Designing a minibinder against a Nocardiopsis histidine kinase

The target is a histidine kinase from Nocardiopsis, possibly a single domain of it: MPRRFPSGGTGTRTAFFGSQPSQAAQIRSWCQRGVRLPAHRAFPVLLVVSELVANAWRHSASGAECGRVRVQMRHLLERVLLVAVTDDGPRPGQPLHVPRLASEADALTTCGRGLRLVDRLSVEWGWDGEPGRPLTVWAHINPYAPVPETVEA

The starting binder sequence is: NEEKIKELEKELAEYQKLTYELDEKYVPYLAEAKNIAKQLIKLDGKDKKKTKKLKKRLKELEKILKPQDEAFDKIEEIYEQIDELQQ

Modelled complex:
Amino acid sequence: MPRRFPSGGTGTRTAFFGSQPSQAAQIRSWCQRGVRLPAHRAFPVLLVVSELVANAWRHSASGAECGRVRVQMRHLLERVLLVAVTDDGPRPGQPLHVPRLASEADALTTCGRGLRLVDRLSVEWGWDGEPGRPLTVWAHINPYAPVPETVEA
Amino acid sequence: NEEKIKELEKELAEYQKLTYELDEKYVPYLAEAKNIAKQLIKLDGKDKKKTKKLKKRLKELEKILKPQDEAFDKIEEIYEQIDELQQ
């Protein structure tokens, strides 16, 4: 889908975070302040952002000592939220990691497990990126959709 | 500044409580607005009478939902004031 974020940044919140463990709490606080939702409705959004950030830290230079992630949030029509996480690109010598859903066999590892959660909590998700460049993973979330049974309600 | 921040945090909690209380009341209206938006997209302007009726109802729903939007607007203002005081 073209134009995930409007030109000129209208209605889009953007922040950058580092790779230190304390950044997880700061990302959640930043998201909570921006979702314009009561806490019980915000929870799926916070989960998705957390998993996308963890994926960026695990699979890119964003997880390195000086690494950063860019987190973006925008309210769309019909109370759907767009969230996006952009990493620092691949680490030197590391192959490009492309986000994919874990197979059932892969679900026994941590490798693709978080993206299964993103897929179940999102109306739609995807990614943009080119070899050797930063990868953006995005998701559309309806905070009022029923939470799937397997998300540990 | 600490005394003022404490007062702002009290006011913040009041509006957060208000948003919790309003959420349950407004779920049916949000569902209706979503359904109307889907119908408008599907029509793509082809039925002018139905489009006008749906847009009118959507504006009515916006008025009904206004207190929740206002509460979030106030919450954002309070966060901005707290951030300025902690600069």

Every structure and binding outcome here comes from computation, and nothing has been measured in an experiment.

1. Problem: What happens with D73S/D83P? Both aspartates lie in the binder's second helix, where D73 forms a salt bridge with target R36 and D83 forms one with target R33. Solution: Predicted binding is far weaker than for the parent sequence, and the design has no reliable placement on the target. Neither serine nor proline offers an arginine a negative charge, and proline can also disrupt a helix. Either substitution could be responsible, or both.

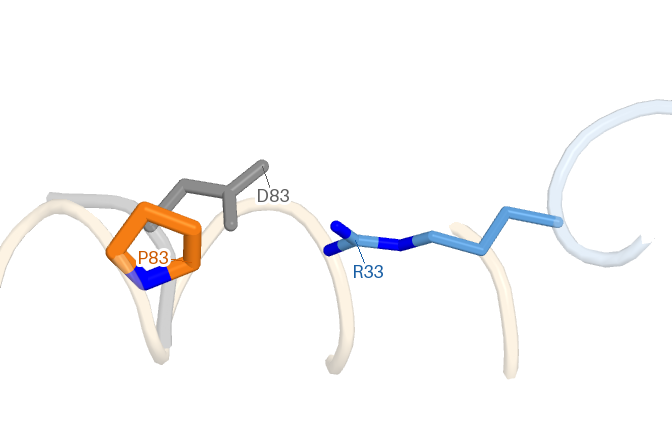
D83P is laid onto the parent's pose near target R33, with the old side chain in gray, the new one in orange and target residues in blue. In every panel, a dashed line is a polar contact in that particular model; the text follows the consensus of the predictions, so the two can differ.

2. Problem: How does D23I fare? In the first helix, binder D23 lies against target P38, H40, R41 and Y144, with hydrogen bonds to H40 and Y144 and a salt bridge to R41. Solution: The substitution is predicted to be severely damaging, and no convincing complex emerges. Isoleucine can pack against its neighbours, but its side chain has neither charge nor hydrogen-bonding groups, which suggests that this site depends on polar interactions.

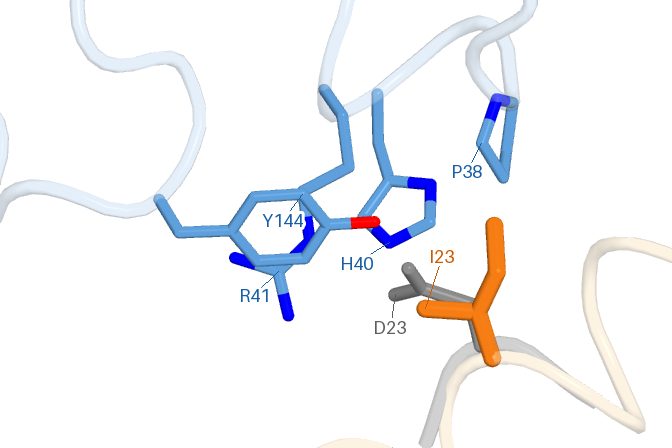
D23I is overlaid on the parent's pose among target P38, H40, R41 and Y144.

3. Problem: Binder Q68, in the second helix, only grazes target P38. What should we expect from Q68V? Solution: Predicted binding is much weaker, and the binder's position becomes uncertain. So faint a contact does not explain the loss. Valine branches close to the backbone and favors helices less than glutamine does, so an effect on the binder's own structure is one possibility.

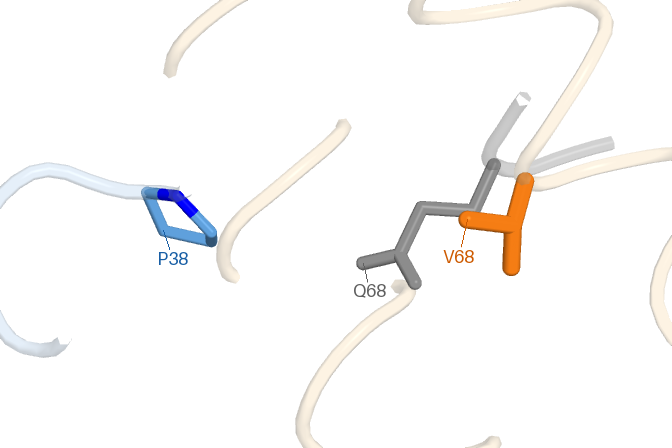
Q68V is shown on the parent's pose beside target P38.

4. Problem: What follows from T19N/E76V? Binder T19, in the first helix, makes marginal contact with target P38, while binder E76, in the second, forms a salt bridge with target R36. Solution: Together they are predicted to be highly damaging, leaving no well-defined binding mode. Removing one of the acidic partners of target R36 is a plausible cause. Both new residues are also relatively poor helix formers, and this design cannot separate their effects.

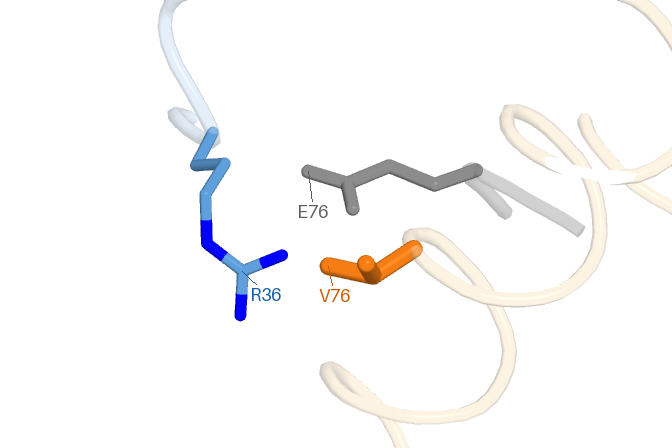
E76V is superimposed on the parent's pose next to target R36.

5. Problem: Binder K38, in the first helix, just brushes target E78, much as binder Q68 brushes target P38. Where does K38Q/Q68D take us? Solution: It leads to far weaker predicted binding, with no dependable arrangement of the two chains. The old contacts say little about why. Both designs that replace Q68 fare poorly, and aspartate, like valine, is less suited to a helix than glutamine, but K38Q may contribute here too.

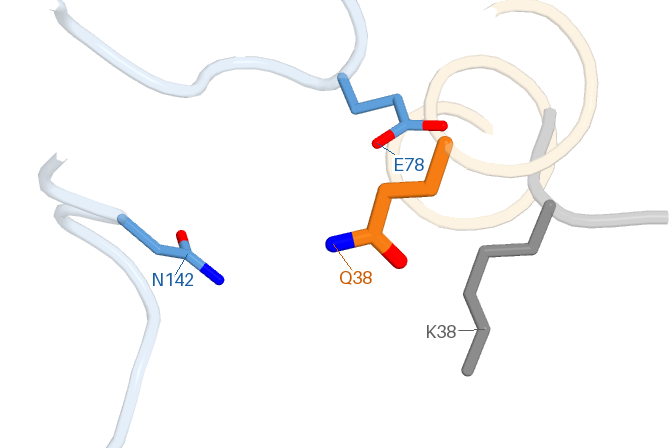
K38Q is placed on the parent's pose with target E78 and N142.

6. Problem: What is the effect of D23T/I41K, both in the first helix? Binder D23 has polar links to target H40, R41 and Y144, whereas binder I41 has no consistent contact with the target. Solution: The pair is predicted to be very damaging, and the binder cannot be placed with confidence. Threonine can form hydrogen bonds but cannot replace the salt bridge to target R41. That fits the result for D23I, although the new lysine could share the blame.

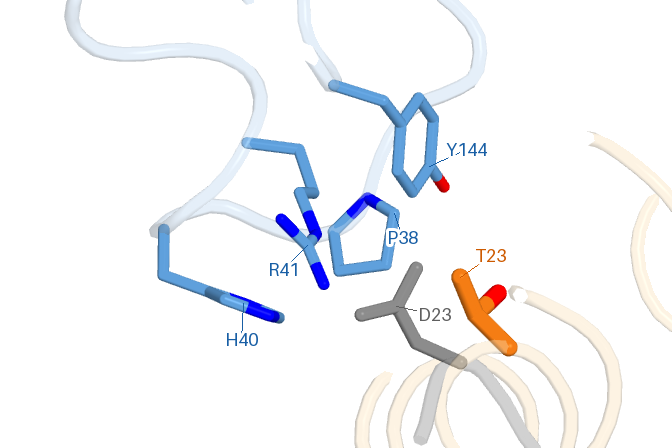
D23T is laid over the parent's pose amid target P38, H40, R41 and Y144.

7. Problem: Binder D73 pairs with the positive charge of target R36. How does the design respond to D73E, which keeps the acid and lengthens the side chain by one carbon? Solution: Predicted binding becomes much weaker, and no trustworthy pose remains. Negative charge alone appears insufficient at this position. The shorter aspartate may hold its carboxylate at a more suitable distance from the arginine.

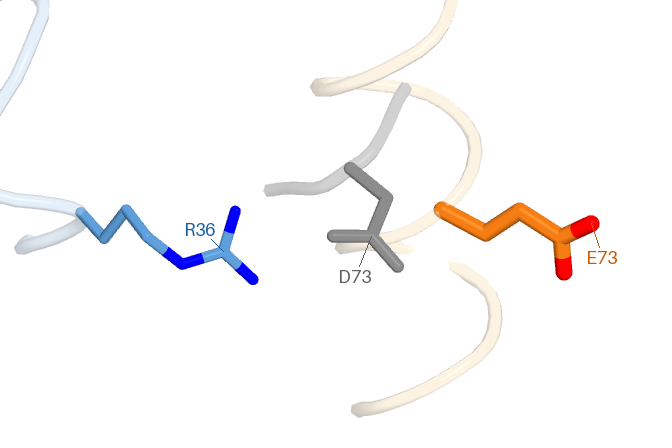
D73E is overlaid on the parent's pose beside target R36.

8. Problem: What comes of V27W/F72M? Binder V27, in the first helix, rests against target Y144, and binder F72, in the second, lies across target R36, L37 and P38. Solution: This combination is predicted to be strongly damaging, with no settled position for the binder. Tryptophan may be too bulky for the space that valine occupies, and flexible methionine may be a poor replacement for a flat ring. This design alone cannot tell us which matters.

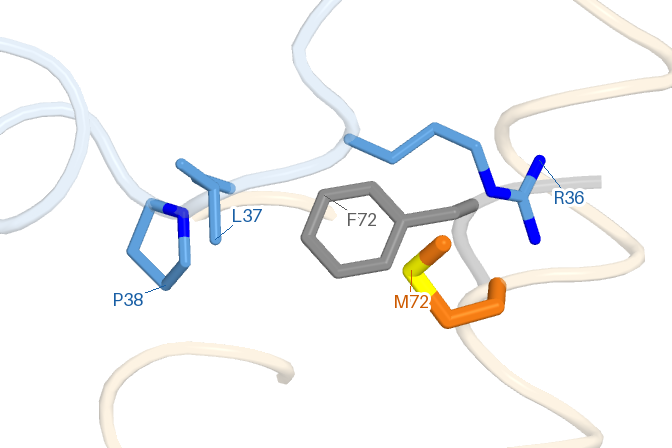
F72M is shown on the parent's pose with target R36, L37 and P38.

9. Problem: How about D23N/D73E? These two binder aspartates form salt bridges with target R41 and R36, respectively. Solution: Binding is predicted to be far weaker, and the complex is poorly defined. Asparagine keeps roughly the shape of aspartate while giving up its charge, which could matter beside an arginine. However, D73E causes a large predicted loss by itself, so we learn little about D23N.

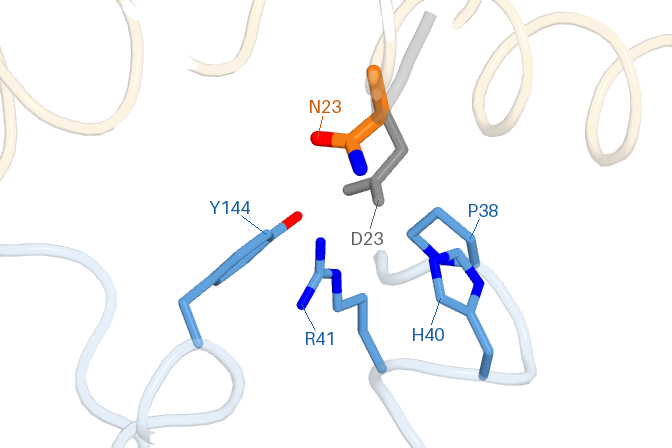
D23N is superimposed on the parent's pose near target P38, H40, R41 and Y144.

10. Problem: Binder K38 has only a glancing contact with target E78. What does K38F do? Solution: It is predicted to be highly advantageous, and this design becomes the parent sequence. Binder F38 packs against V123 and E124 in a target strand. Nearby, binder K34 gains contact with target Y144, and binder A37 with target R79. The ring probably provides a broad nonpolar face that anchors this end of the first helix and draws its neighbours against the target.

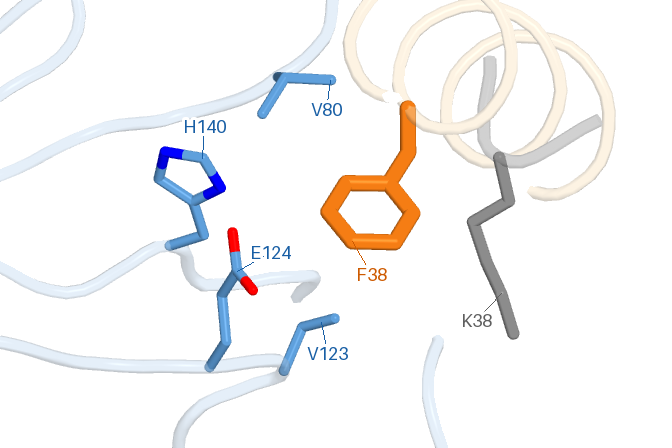
K38F is shown with the old binder laid onto the new pose, near target V80, V123, E124 and H140.

11. Problem: In the parent sequence, which now carries F38, binder F72 sits against target R36 and L37. What does F72M do on its own? Solution: Predicted binding is much weaker, and the design lacks a credible docked position. This time the loss belongs to one substitution. Since methionine is also hydrophobic, the likely requirement is the size and flatness of the aromatic ring lying along this target loop.

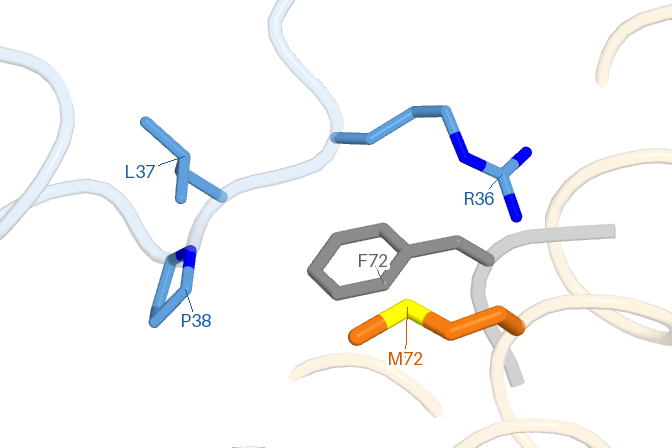
F72M is laid onto the pose of the F38 parent beside target R36, L37 and P38.

12. Problem: What should we expect from Y26N/E62N? Binder Y26, in the first helix, has no persistent target contact, and binder E62, in the second, scarcely reaches target R79. Solution: Predicted binding is stronger, and both substitutions join K38F in the parent sequence. Binder N62 forms a hydrogen bond with target R79, and binder L65 now packs against the same arginine, while N26 still has no regular partner. Binder D23 loses its hydrogen bond to target H40, and binder K34 loses contact with target P143. A closer fit around R79 may outweigh those losses, but neither substitution is tested alone.

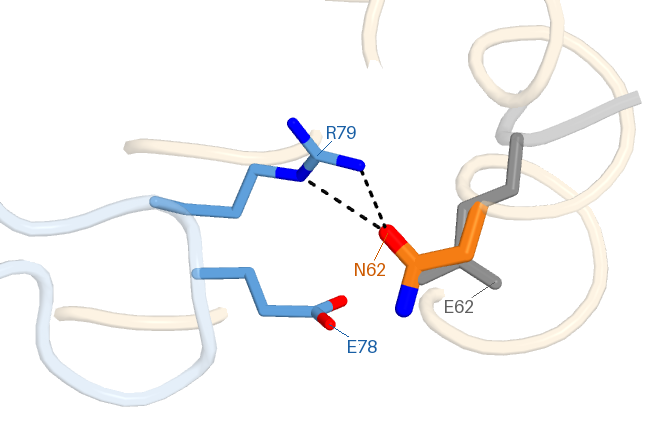
E62N is shown with target E78 and R79.

13. Problem: How does D69Q/D73W fare? In the second helix, binder D69 makes a backbone hydrogen bond with target R36 and a salt bridge with target R79, and lies near the like charge of target E78. Binder D73 forms a salt bridge with target R36. Solution: The pair is predicted to be severely damaging, and no clear bound arrangement survives. Any relief of repulsion from target E78 is probably outweighed by the loss of salt bridges or by the bulk of tryptophan. Position 73 is sensitive by itself, so the contribution of D69Q remains unknown.

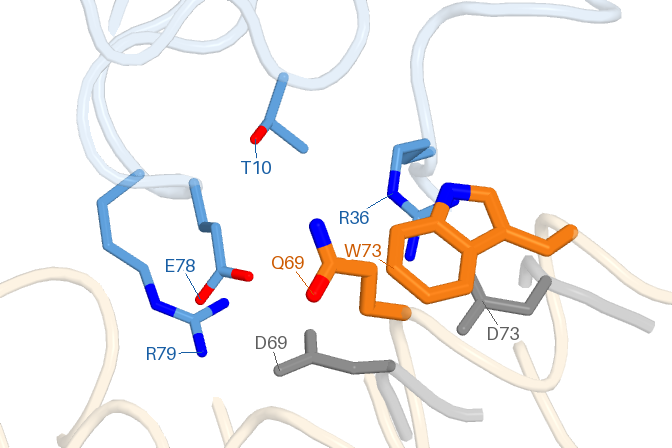
D69Q/D73W is overlaid on the parent's pose with target T10, R36, E78 and R79.

14. Problem: Binder Y20, in the first helix, leans on target H40, while binder D44 sits in a loop without lasting target contact. What results from Y20D/D44N? Solution: The substitutions are predicted to be tolerated, with binding about unchanged, and the parent sequence is retained. Binder D20 only skims target P38, and N44 gains no consistent partner. The packing of tyrosine against target H40 therefore seems dispensable, unless the two substitutions offset each other.

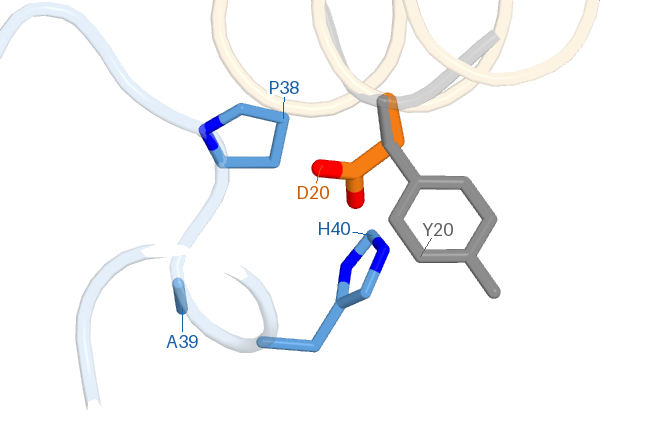
Y20D is shown near target P38, A39 and H40.

15. Problem: What happens with K34W? Binder K34, in the first helix, forms a hydrogen bond to the backbone of target R79 and runs alongside target R79, N142 and Y144. Solution: Far weaker binding is predicted, and the binder's placement is no longer reliable. Lysine combines a slender, flexible chain with a hydrogen-bond donor at its tip. A rigid tryptophan probably cannot fit among these residues and reach the backbone in the same way.

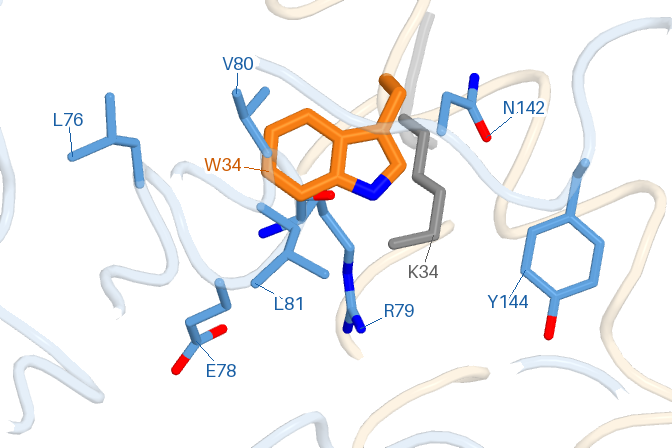
K34W is placed on the parent's pose among target residues including R79, N142 and Y144.

16. Problem: Binder L30, in the first helix, rests on target Y144. What is the effect of L30K? Solution: Predicted binding is essentially the same, so the substitution is tolerated but is not carried forward. Binder K30 still lies against target Y144. The hydrocarbon part of lysine can plausibly stand in for leucine while its charged tip stays in water.

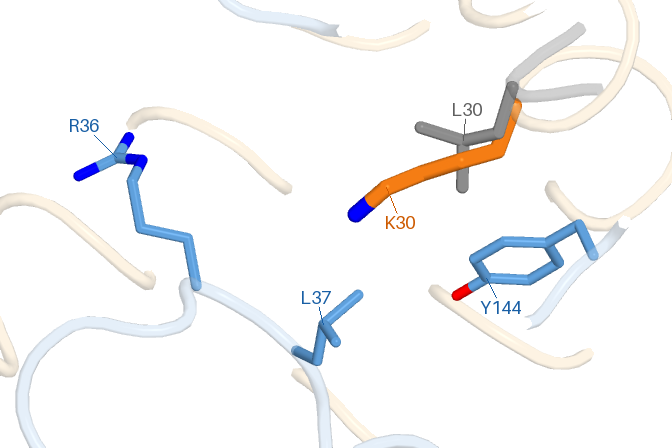
L30K is shown with target R36, L37 and Y144.

The best design overall is design 12, which carries Y26N/K38F/E62N and has far stronger predicted binding than the starting binder: NEEKIKELEKELAEYQKLTYELDEKNVPYLAEAKNIAFQLIKLDGKDKKKTKKLKKRLKELNKILKPQDEAFDKIEEIYEQIDELQQ

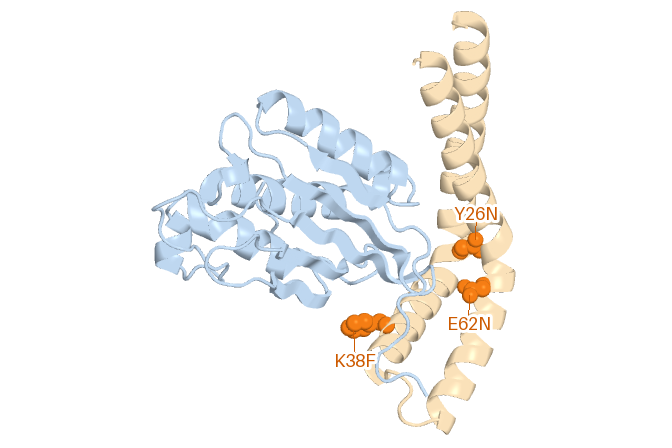
The whole final complex is shown with the target in pale blue, the binder in pale orange and the Y26N/K38F/E62N side chains as orange spheres.

What, then, does this target want from a binder? The predictions favor acidic side chains facing its arginines: binder D23 meets target R41, D69 meets R79, D73 and E76 meet R36, and D83 meets R33. Single substitutions support D23 and D73 most directly, while the other three are changed only in pairs. The predictions also favor aromatic rings at two sites, with binder F72 against target R36 and L37, and binder F38 against target V123, E124 and H140. Around target R79, they favor a slender lysine at binder position 34 and possibly a hydrogen-bonding asparagine at 62, whose benefit is seen only alongside Y26N.

Binder positions 20 and 30 appear more forgiving. The changes to avoid, according to the predictions, are a nonpolar replacement for D23, even a modest lengthening of D73, methionine in place of the F72 ring, a bulky ring at position 34, and valine in place of Q68, which matters despite its slight contact with the target.